# A helical minibinder on a LytR/CpsA/Psr C-terminal domain

The surface covered by this binder is a stretch of β-strands, rich in small and polar side chains, beside a loop that exposes a proline and an isoleucine. It belongs to a LytR/CpsA/Psr regulator C-terminal domain-containing protein from Micrococcales. All structures and outcomes described here are computed predictions, untested at the bench.

Target sequence: MVSRRVQVAAAVAALSALALSGCGGGGGASADDLDASRDEVLDAARQVLPGVLDALGAEVQDSYGEFDAGGDGIVDRRRYSVTVIAVGAQGDTDDLVAALEDAGVTDVQVNPIGGAAGQRDGLDVSGSDPSGRDMSVSVSGPYLEVADGVPRDAAREDVDLG

Starting binder, 67 residues: NQTPEEVLKEVFRMVREEFPDLSGATEESLPEEDREALYAFAEMVAEGEYPSPDKFQMLNFIKSKLQ

Predicted complex (target, then binder):
């Protein structure tokens, strides 16, 4: 019974992803698919990031969203991320892990430069070492392969976390 | 298929583009301990072991150490 519900849920999620990609000739994500991803990430960032920052006592200096390439700049993939730059955080990497977990982030892993990352509702959530002069926290959506003709400008936009 | 060296080359290129006052920044600009930690993370990113591999954290680390 449980395995059948899980299989149906997985199939629905897969079909939803295909529907979001659309049937536009070359395949890949449409502008609407990118907008939907952006809206999902913005909503999650507003739900998650203020609590993480409050737990660390951090003061926001900048909060922005942008589409970002998959790291090498050659592949036609984009994801939307919201990033906060903050100062005055108190605590260390263990406190960051606790703050992420308290915000519902699962599978939290620490990295060699003192940051941590995990997932919440299929989105990536991360933070840098709070013991530095400044820190960052972010929420990122999945990389989407972008269809031909879709605008790929990487203009940053200010984001209000409320 | 990136190597750790290619990951770091790209990250330092991003640092130099984002922060003009760091236009000369290289791995040698960092203390040895910080270079070793950064390289270890770059290995994880290159191998896909980190669940959310993002050069963003490396860029922010370098900025915080050099500014």
């Amino acid at each position: 019974m449980v395995s059948r519900r899980v299989q149906v849920a997985a199939a629905v999620a897969a079909l939803s992803a295909l529907a979001l990609s659309g049937c536009g000739g070359g395949g890949g994500a449409s502008a609407d698919d990118l907008d939907a991803s952006r809206d999902e990430v913005l909503d999650a960032a507003r739900q998650v990031l203020p609590g993480v920052l409050d737990a660390l006592g951090a003061e926001v200096q900048d909060s922005y969203g942008e589409f970002d390439a998959g790291g090498d700049g050659i592949v036609d993939r984009r994801r939307y991320s919201v990033t906060v730059i903050a100062v005055g955080a108190q605590g260390d990497t263990d406190d960051l892990v606790a703050a992420l977990e308290d915000a519902g982030v699962t599978d939290v892993q620490v990295n060699p430069i003192g940051g941590a990352a995990g997932q919440r509702d299929g989105l990536d959530v991360s933070g840098s070492d709070p013991s530095g002069r400044d820190m960052s926290v972010s929420v990122s959506g999945p990389y989407l392969e972008v269809a031909d003709g879709v605008p790929r400008d990487a203009a940053r936009e200010d984001v209000d976390l409320g | 298929n990136q190597t750790p060296e290619e990951v770091l080359k790209e990250v330092f290129r991003m640092v130099r583009e984002e922060f003009p006052d760091l236009s000369g920044a290289t791995e040698e600009s960092l203390p040895e301990e910080d270079r070793e930690a950064l390289y270890a993370f770059a290995e994880m990113v290159a191998e896909g072991e980190y669940p959310s591999p993002d050069k963003f954290q490396m860029l922010n680390f370098i900025k915080s150490k050099l500014q």

Each variant is made from, and compared with, the parent, meaning the best design so far. Mutations are always in the binder.

## The proline–isoleucine loop

In the starting model, A40, F41 and M44 of binder helix 2 gather around target P112, while F41 and F61 (helix 3) meet target I113.

With A37→W in helix 2, the design is predicted to bind far worse. The alanine only grazes target P112 and I113, and the tryptophan variant cannot be placed reliably. There may be too little room for an indole ring.

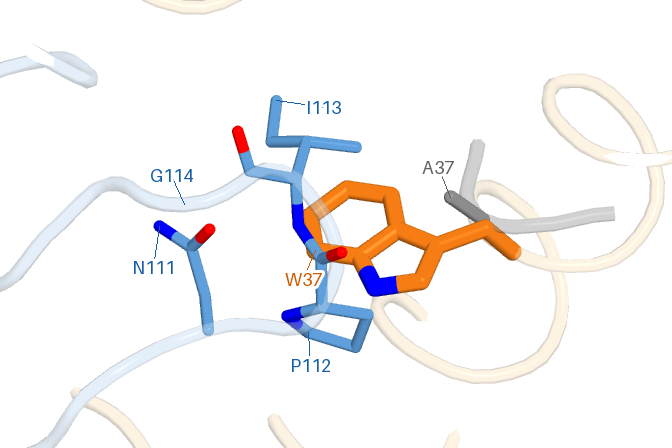
A37→W laid onto the parent's pose near target N111, P112, I113 and G114, with the old side chain gray, the new one orange and target residues blue. Dashes in these pictures mark polar contacts in a single prediction; the discussion ignores those that don't recur across predictions.

F61→V in helix 3 gives a poorer predicted binder. The phenylalanine rests against target I113, whereas with valine the binding mode is uncertain. A short side chain probably covers the isoleucine less well.

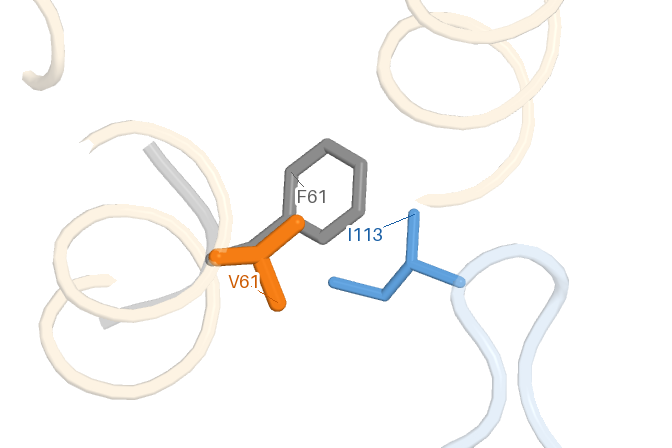
F61→V beside target I113.

The helix 2 variant F41→P is predicted to bind worse. The ring spans target N111, P112 and I113; proline keeps only the latter two, the binder shifts, and its M44 leaves P112. Proline's tendency to distort helices may contribute.

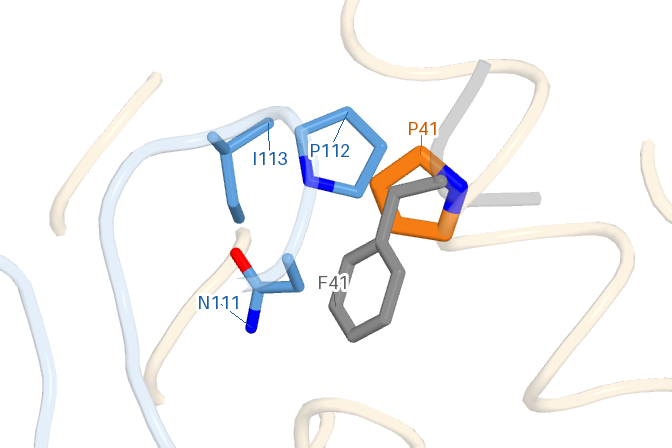
F41→P with target N111, P112 and I113.

F41→V leaves predicted binding about the same, and the parent stays. Valine also gives up target N111, but in the shifted pose binder A37 settles against target P112, perhaps compensating.

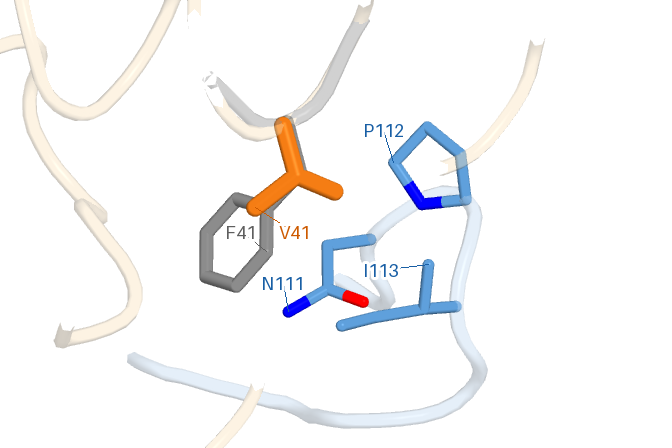
F41→V near target N111, P112 and I113, with the parent laid onto the new pose.

Together, E10→K (helix 1), F41→W and D54→E (helix 3) make a poorer predicted binder. In the parent, E10 has no stable partner and D54 only brushes target R79. The variant has no dependable placement; crowding of the target loop by tryptophan is plausible, but the mutations are not separated.

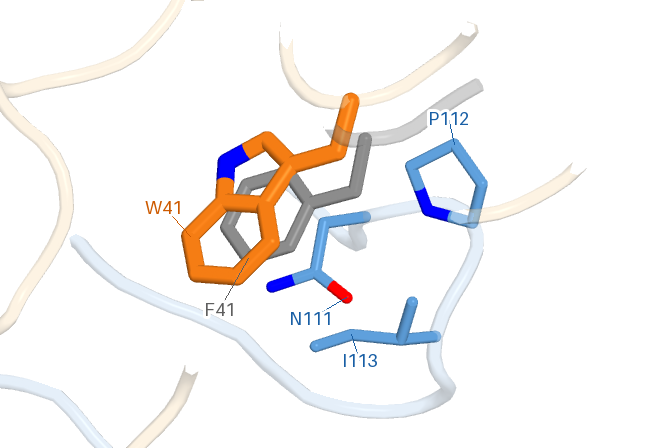
F41→W with target N111, P112 and I113.

F41→I alone is predicted to bind worse. Isoleucine retains target N111, P112 and I113, and binder Q57 gains a hydrogen bond to target S126, so the contacts do not explain the decline.

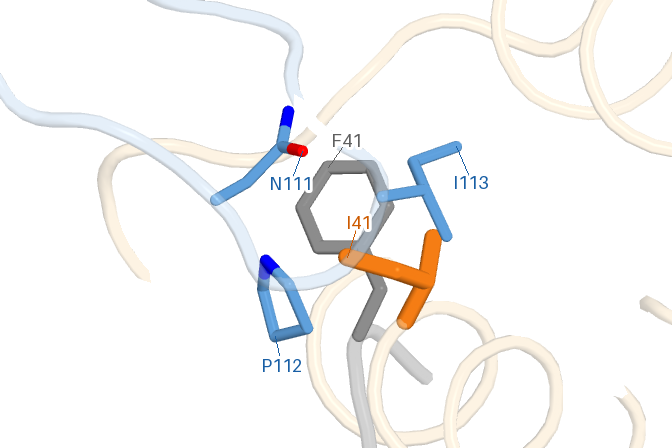
F41→I with target N111, P112 and I113.

## The binder's connecting loop and the target strands

P51→D, in the loop before helix 3, produces a far better predicted binder and becomes the parent. Proline only skims target Q109, A117, Q119 and D124. The binder now shifts, and aspartate forms a salt bridge with target R79 and a hydrogen bond with Y143, despite lying against the like-charged D68.

Binder E49 also gains target G70, Y143 and a hydrogen bond to the G71 backbone, while binder F56 loses target S136. The benefit may come from both the new polar partners and the backbone freedom gained by removing proline.

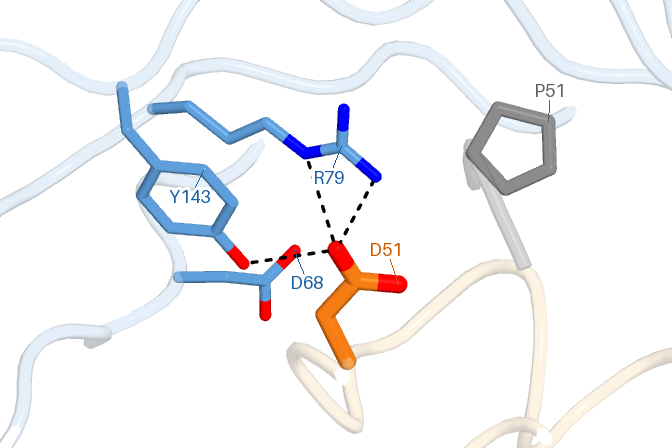
P51→D with target D68, R79 and Y143, the parent laid onto the new pose.

The combination of E18→K in helix 1 with F56→N and N60→F in helix 3 is predicted to bind better, and all three are carried forward. Position 18 has no lasting target contact. Position 56 trades packing against target Y64, T83 and I85 for a hydrogen bond to that tyrosine. Position 60 gives up hydrogen bonds to target S128 and S136 and lays a ring across I85, D134, M135 and S136, while binder Q57 gains target G127. In effect, the aromatic group moves one helical turn and still covers I85, though no single mutation can be credited.

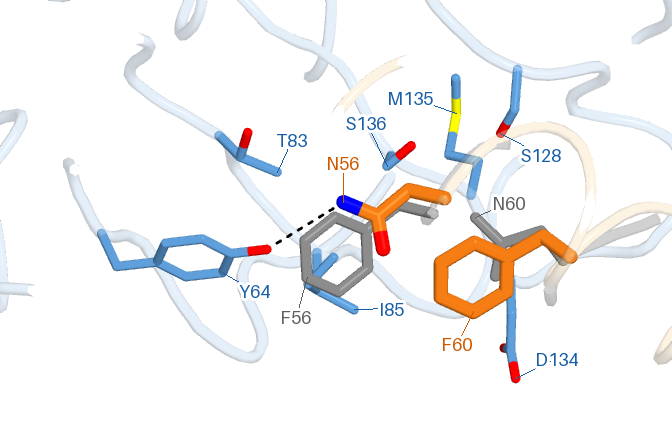
N60→F and F56→N among target Y64, T83, I85, S128, D134, M135 and S136.

L38→V in helix 2, with E49→F and D51→Y in the loop, yields a poorer predicted binder. Valine still meets target I113, but binder F41 loses target P112. Both new rings find contacts, and the tyrosine hydrogen-bonds to target R79, yet the salt bridges to target R77 and R79 disappear. Losing both may be the cost.

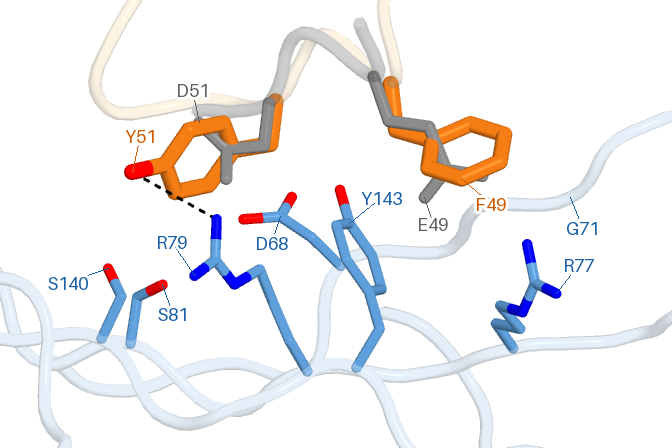
E49→F and D51→Y near target D68, G71, R77, R79 and Y143.

## Helix 3 and the flanking contacts

F61→L is predicted to bind worse. Leucine still reaches target I113, but the backbone of binder S52 loses its hydrogen bond to target D68. Taken with the valine result, this suggests that the larger aromatic side chain helps seat helix 3.

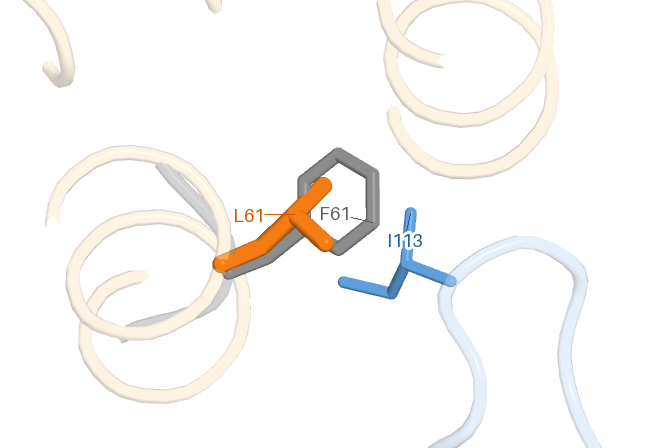
F61→L beside target I113.

The loop mutation E49→N makes little difference to predicted binding and is not kept. Asparagine stays against target Y143 but loses G70 and the salt bridge to R77, so that bridge alone appears dispensable.

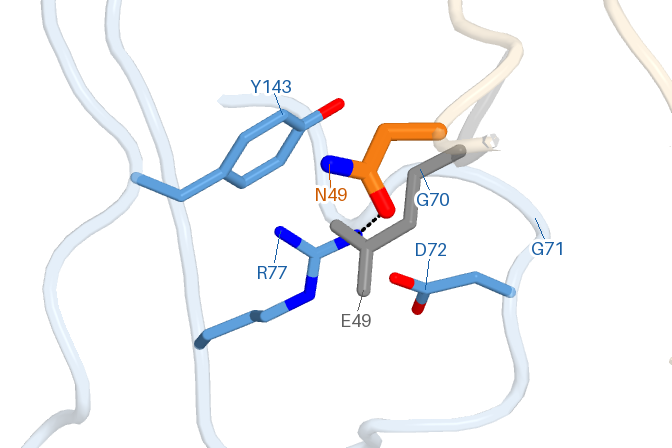
E49→N with target G70, G71, D72, R77 and Y143.

Combining A37→I, F61→L and, in helix 3, S64→R gives a far poorer predicted binder. Isoleucine hardly reaches target I113, which leucine still contacts. Arginine lies against target G132, which serine only brushes, and hydrogen-bonds to the backbones of D129 and D134. However, the pose shifts: binder A40 loses target P112, and binder E49 loses target G70 and R77. The new bonds seem not to repay these losses, and F61→L is already unfavorable alone.

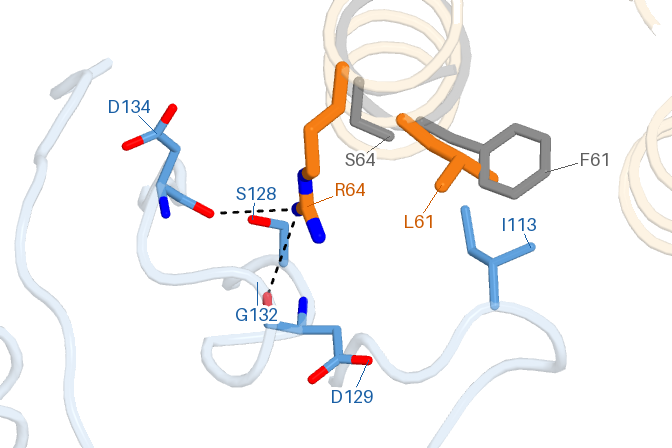
S64→R and F61→L near target I113, D129, G132 and D134, with the parent laid onto the new pose.

A variant carrying E49→N, N56→D and F60→L is predicted to bind about as well as the parent, which is retained. N49 loses the bridge to target R77 but hydrogen-bonds to the G71 backbone, and D56 preserves the bond to target Y64. L60 covers target D134, M135 and S136 without reaching I85. In this company, an aliphatic side chain seems adequate at 60.

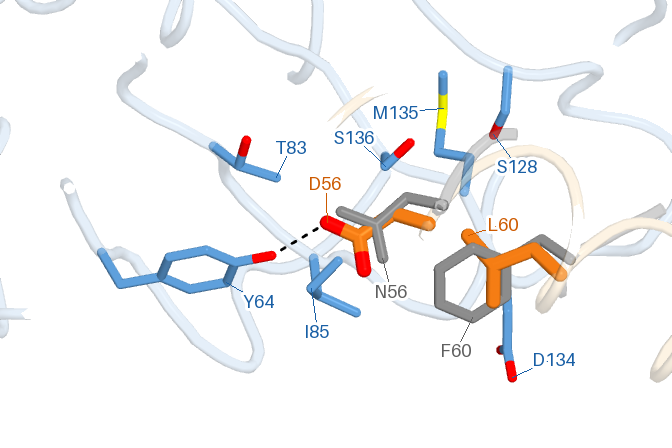
F60→L and N56→D among target Y64, I85, D134, M135 and S136.

With A40→L, F41→I and F60→Q, the design is predicted to bind far worse. Both helix 2 positions keep their partners, although target P112 gains binder A37 and loses M44. Glutamine retains target D134 and M135 but loses I85 and S136. Reduced nonpolar cover on the strands may add to the penalty seen earlier for F41→I.

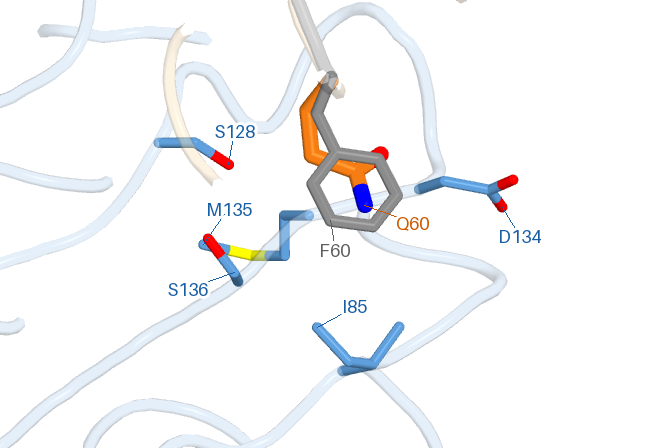
F60→Q near target I85, S128, D134, M135 and S136, with the parent laid onto the new pose.

Predicted binding is essentially unchanged by N1→A, D51→F and Q57→I, and none is adopted. The binder's N-terminus loses a glancing contact with target D72. F51 lies against target D68, R79 and S140, giving up the salt bridge but also the like-charge pairing. In helix 3, I57 exchanges a hydrogen bond to target N111 for contact with I113. Nonpolar packing can apparently stand in for these polar bonds.

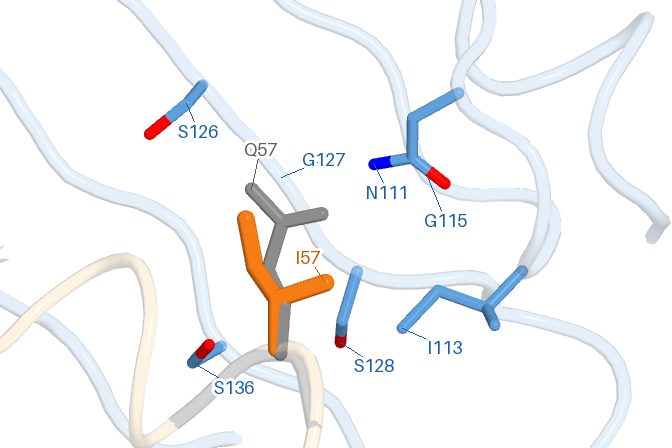
Q57→I with target N111, I113, G127 and S128.

## Around helix 2 and the connecting loop

Y50→G is predicted to bind neither better nor worse, so the parent stands. This loop tyrosine hydrogen-bonds to target N111 in the starting design, but in the parent it merely brushes Y143. Glycine makes no stable contact, and there seems little to lose.

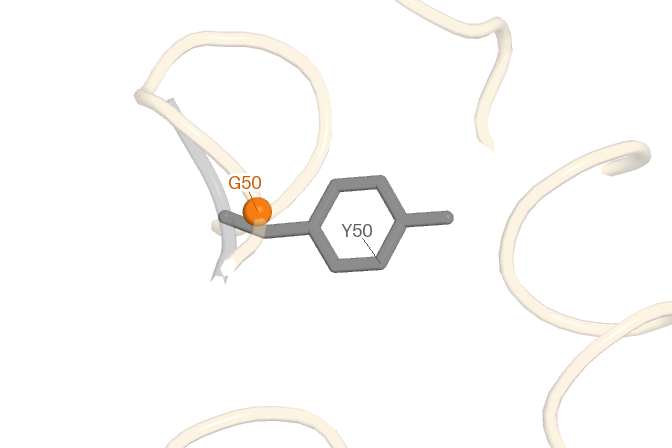
Y50→G, with no target residue close enough to draw.

L38→D in helix 2 makes a far poorer predicted binder. Leucine leans on target I113, whereas aspartate has no steady partner. A carboxylate is costly to remove from water and probably cannot serve beside this nonpolar side chain.

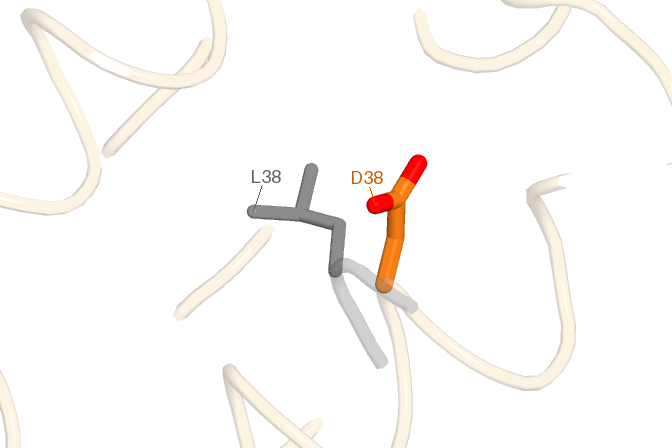
L38→D, with the parent laid onto the new pose and no target residue close enough to draw.

E5→D in helix 1, together with the reversions D51→P and F60→N, is predicted to bind far worse. Position 5 makes no stable contact either way. Proline loses target D68, R79 and Y143, while asparagine replaces the ring's broad contact with a hydrogen bond to target S136. The backbone bond from binder S52 to target D68 also goes. The reversions are the likely cause, in unknown proportion.

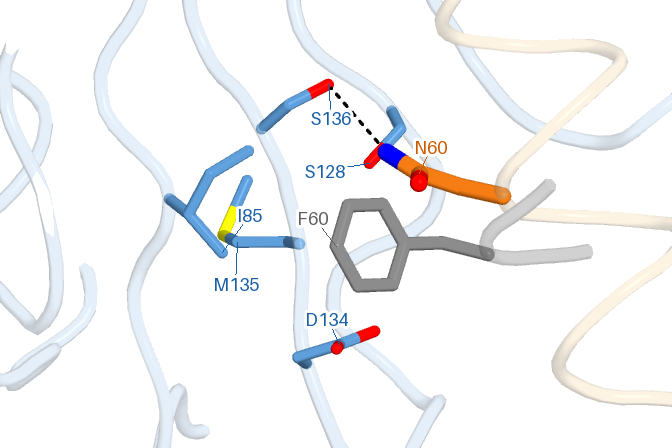
F60→N with target I85, S128, D134, M135 and S136.

M44→Q in helix 2 gives a comparable predicted binder and is not carried forward. Glutamine lies against target P112 as methionine does, presumably using its methylene groups.

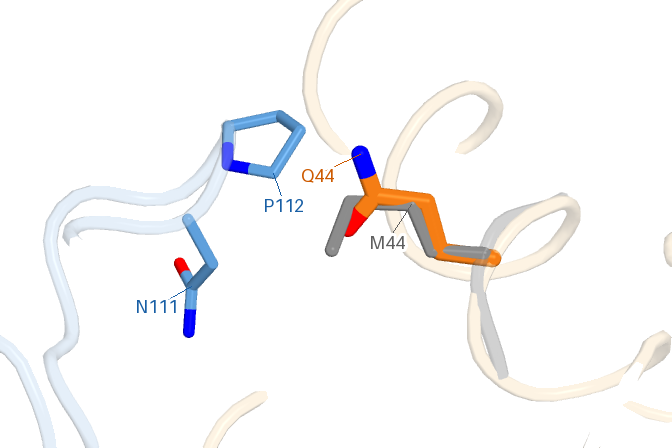
M44→Q with target N111 and P112.

## The interface as a whole

The best design carries E18→K, P51→D, F56→N and N60→F. It is predicted to bind far better than the start, with a confidently modelled interface.

Final binder: NQTPEEVLKEVFRMVREKFPDLSGATEESLPEEDREALYAFAEMVAEGEYDSPDKNQMLFFIKSKLQ

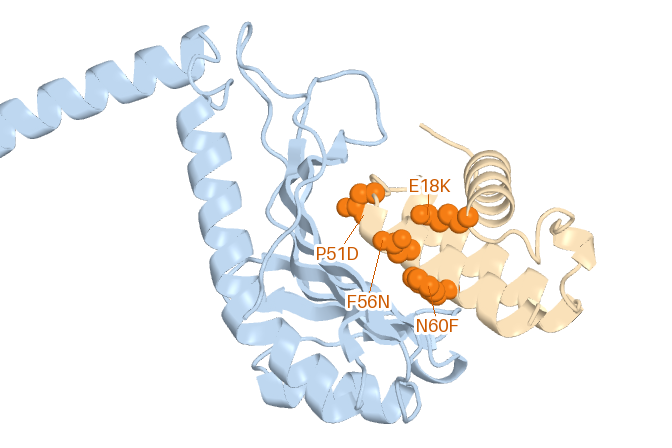
The final complex, with the target pale blue, the binder pale orange and side chains that differ from the start as orange spheres.

The predictions favor a nonpolar cradle around target P112 and I113, built from binder L38, A40, F41 and F61, with a small residue at 37. Phenylalanine is preferred at 61, whereas 41 tolerates valine in the starting design and 44 accepts glutamine. Over the strands, they favor a hydrophobic residue at 60 together with a short polar one at 56 facing target Y64. Binder S52 hydrogen-bonds to target E66 and D68, and binder K63 pairs with target D134, although neither position is varied.

In the connecting loop, aspartate at 51 suits target R79 and Y143, though phenylalanine is tolerated in a variant that also has isoleucine at 57. Positions 49 and 50 are more forgiving. The models argue against proline at 41 or 51, isoleucine at 41, bulk at 37, a negative charge at 38 and smaller aliphatic residues at 61. On the evidence of combined mutations only, they also disfavor an amide at 60 and the loss of both loop carboxylates.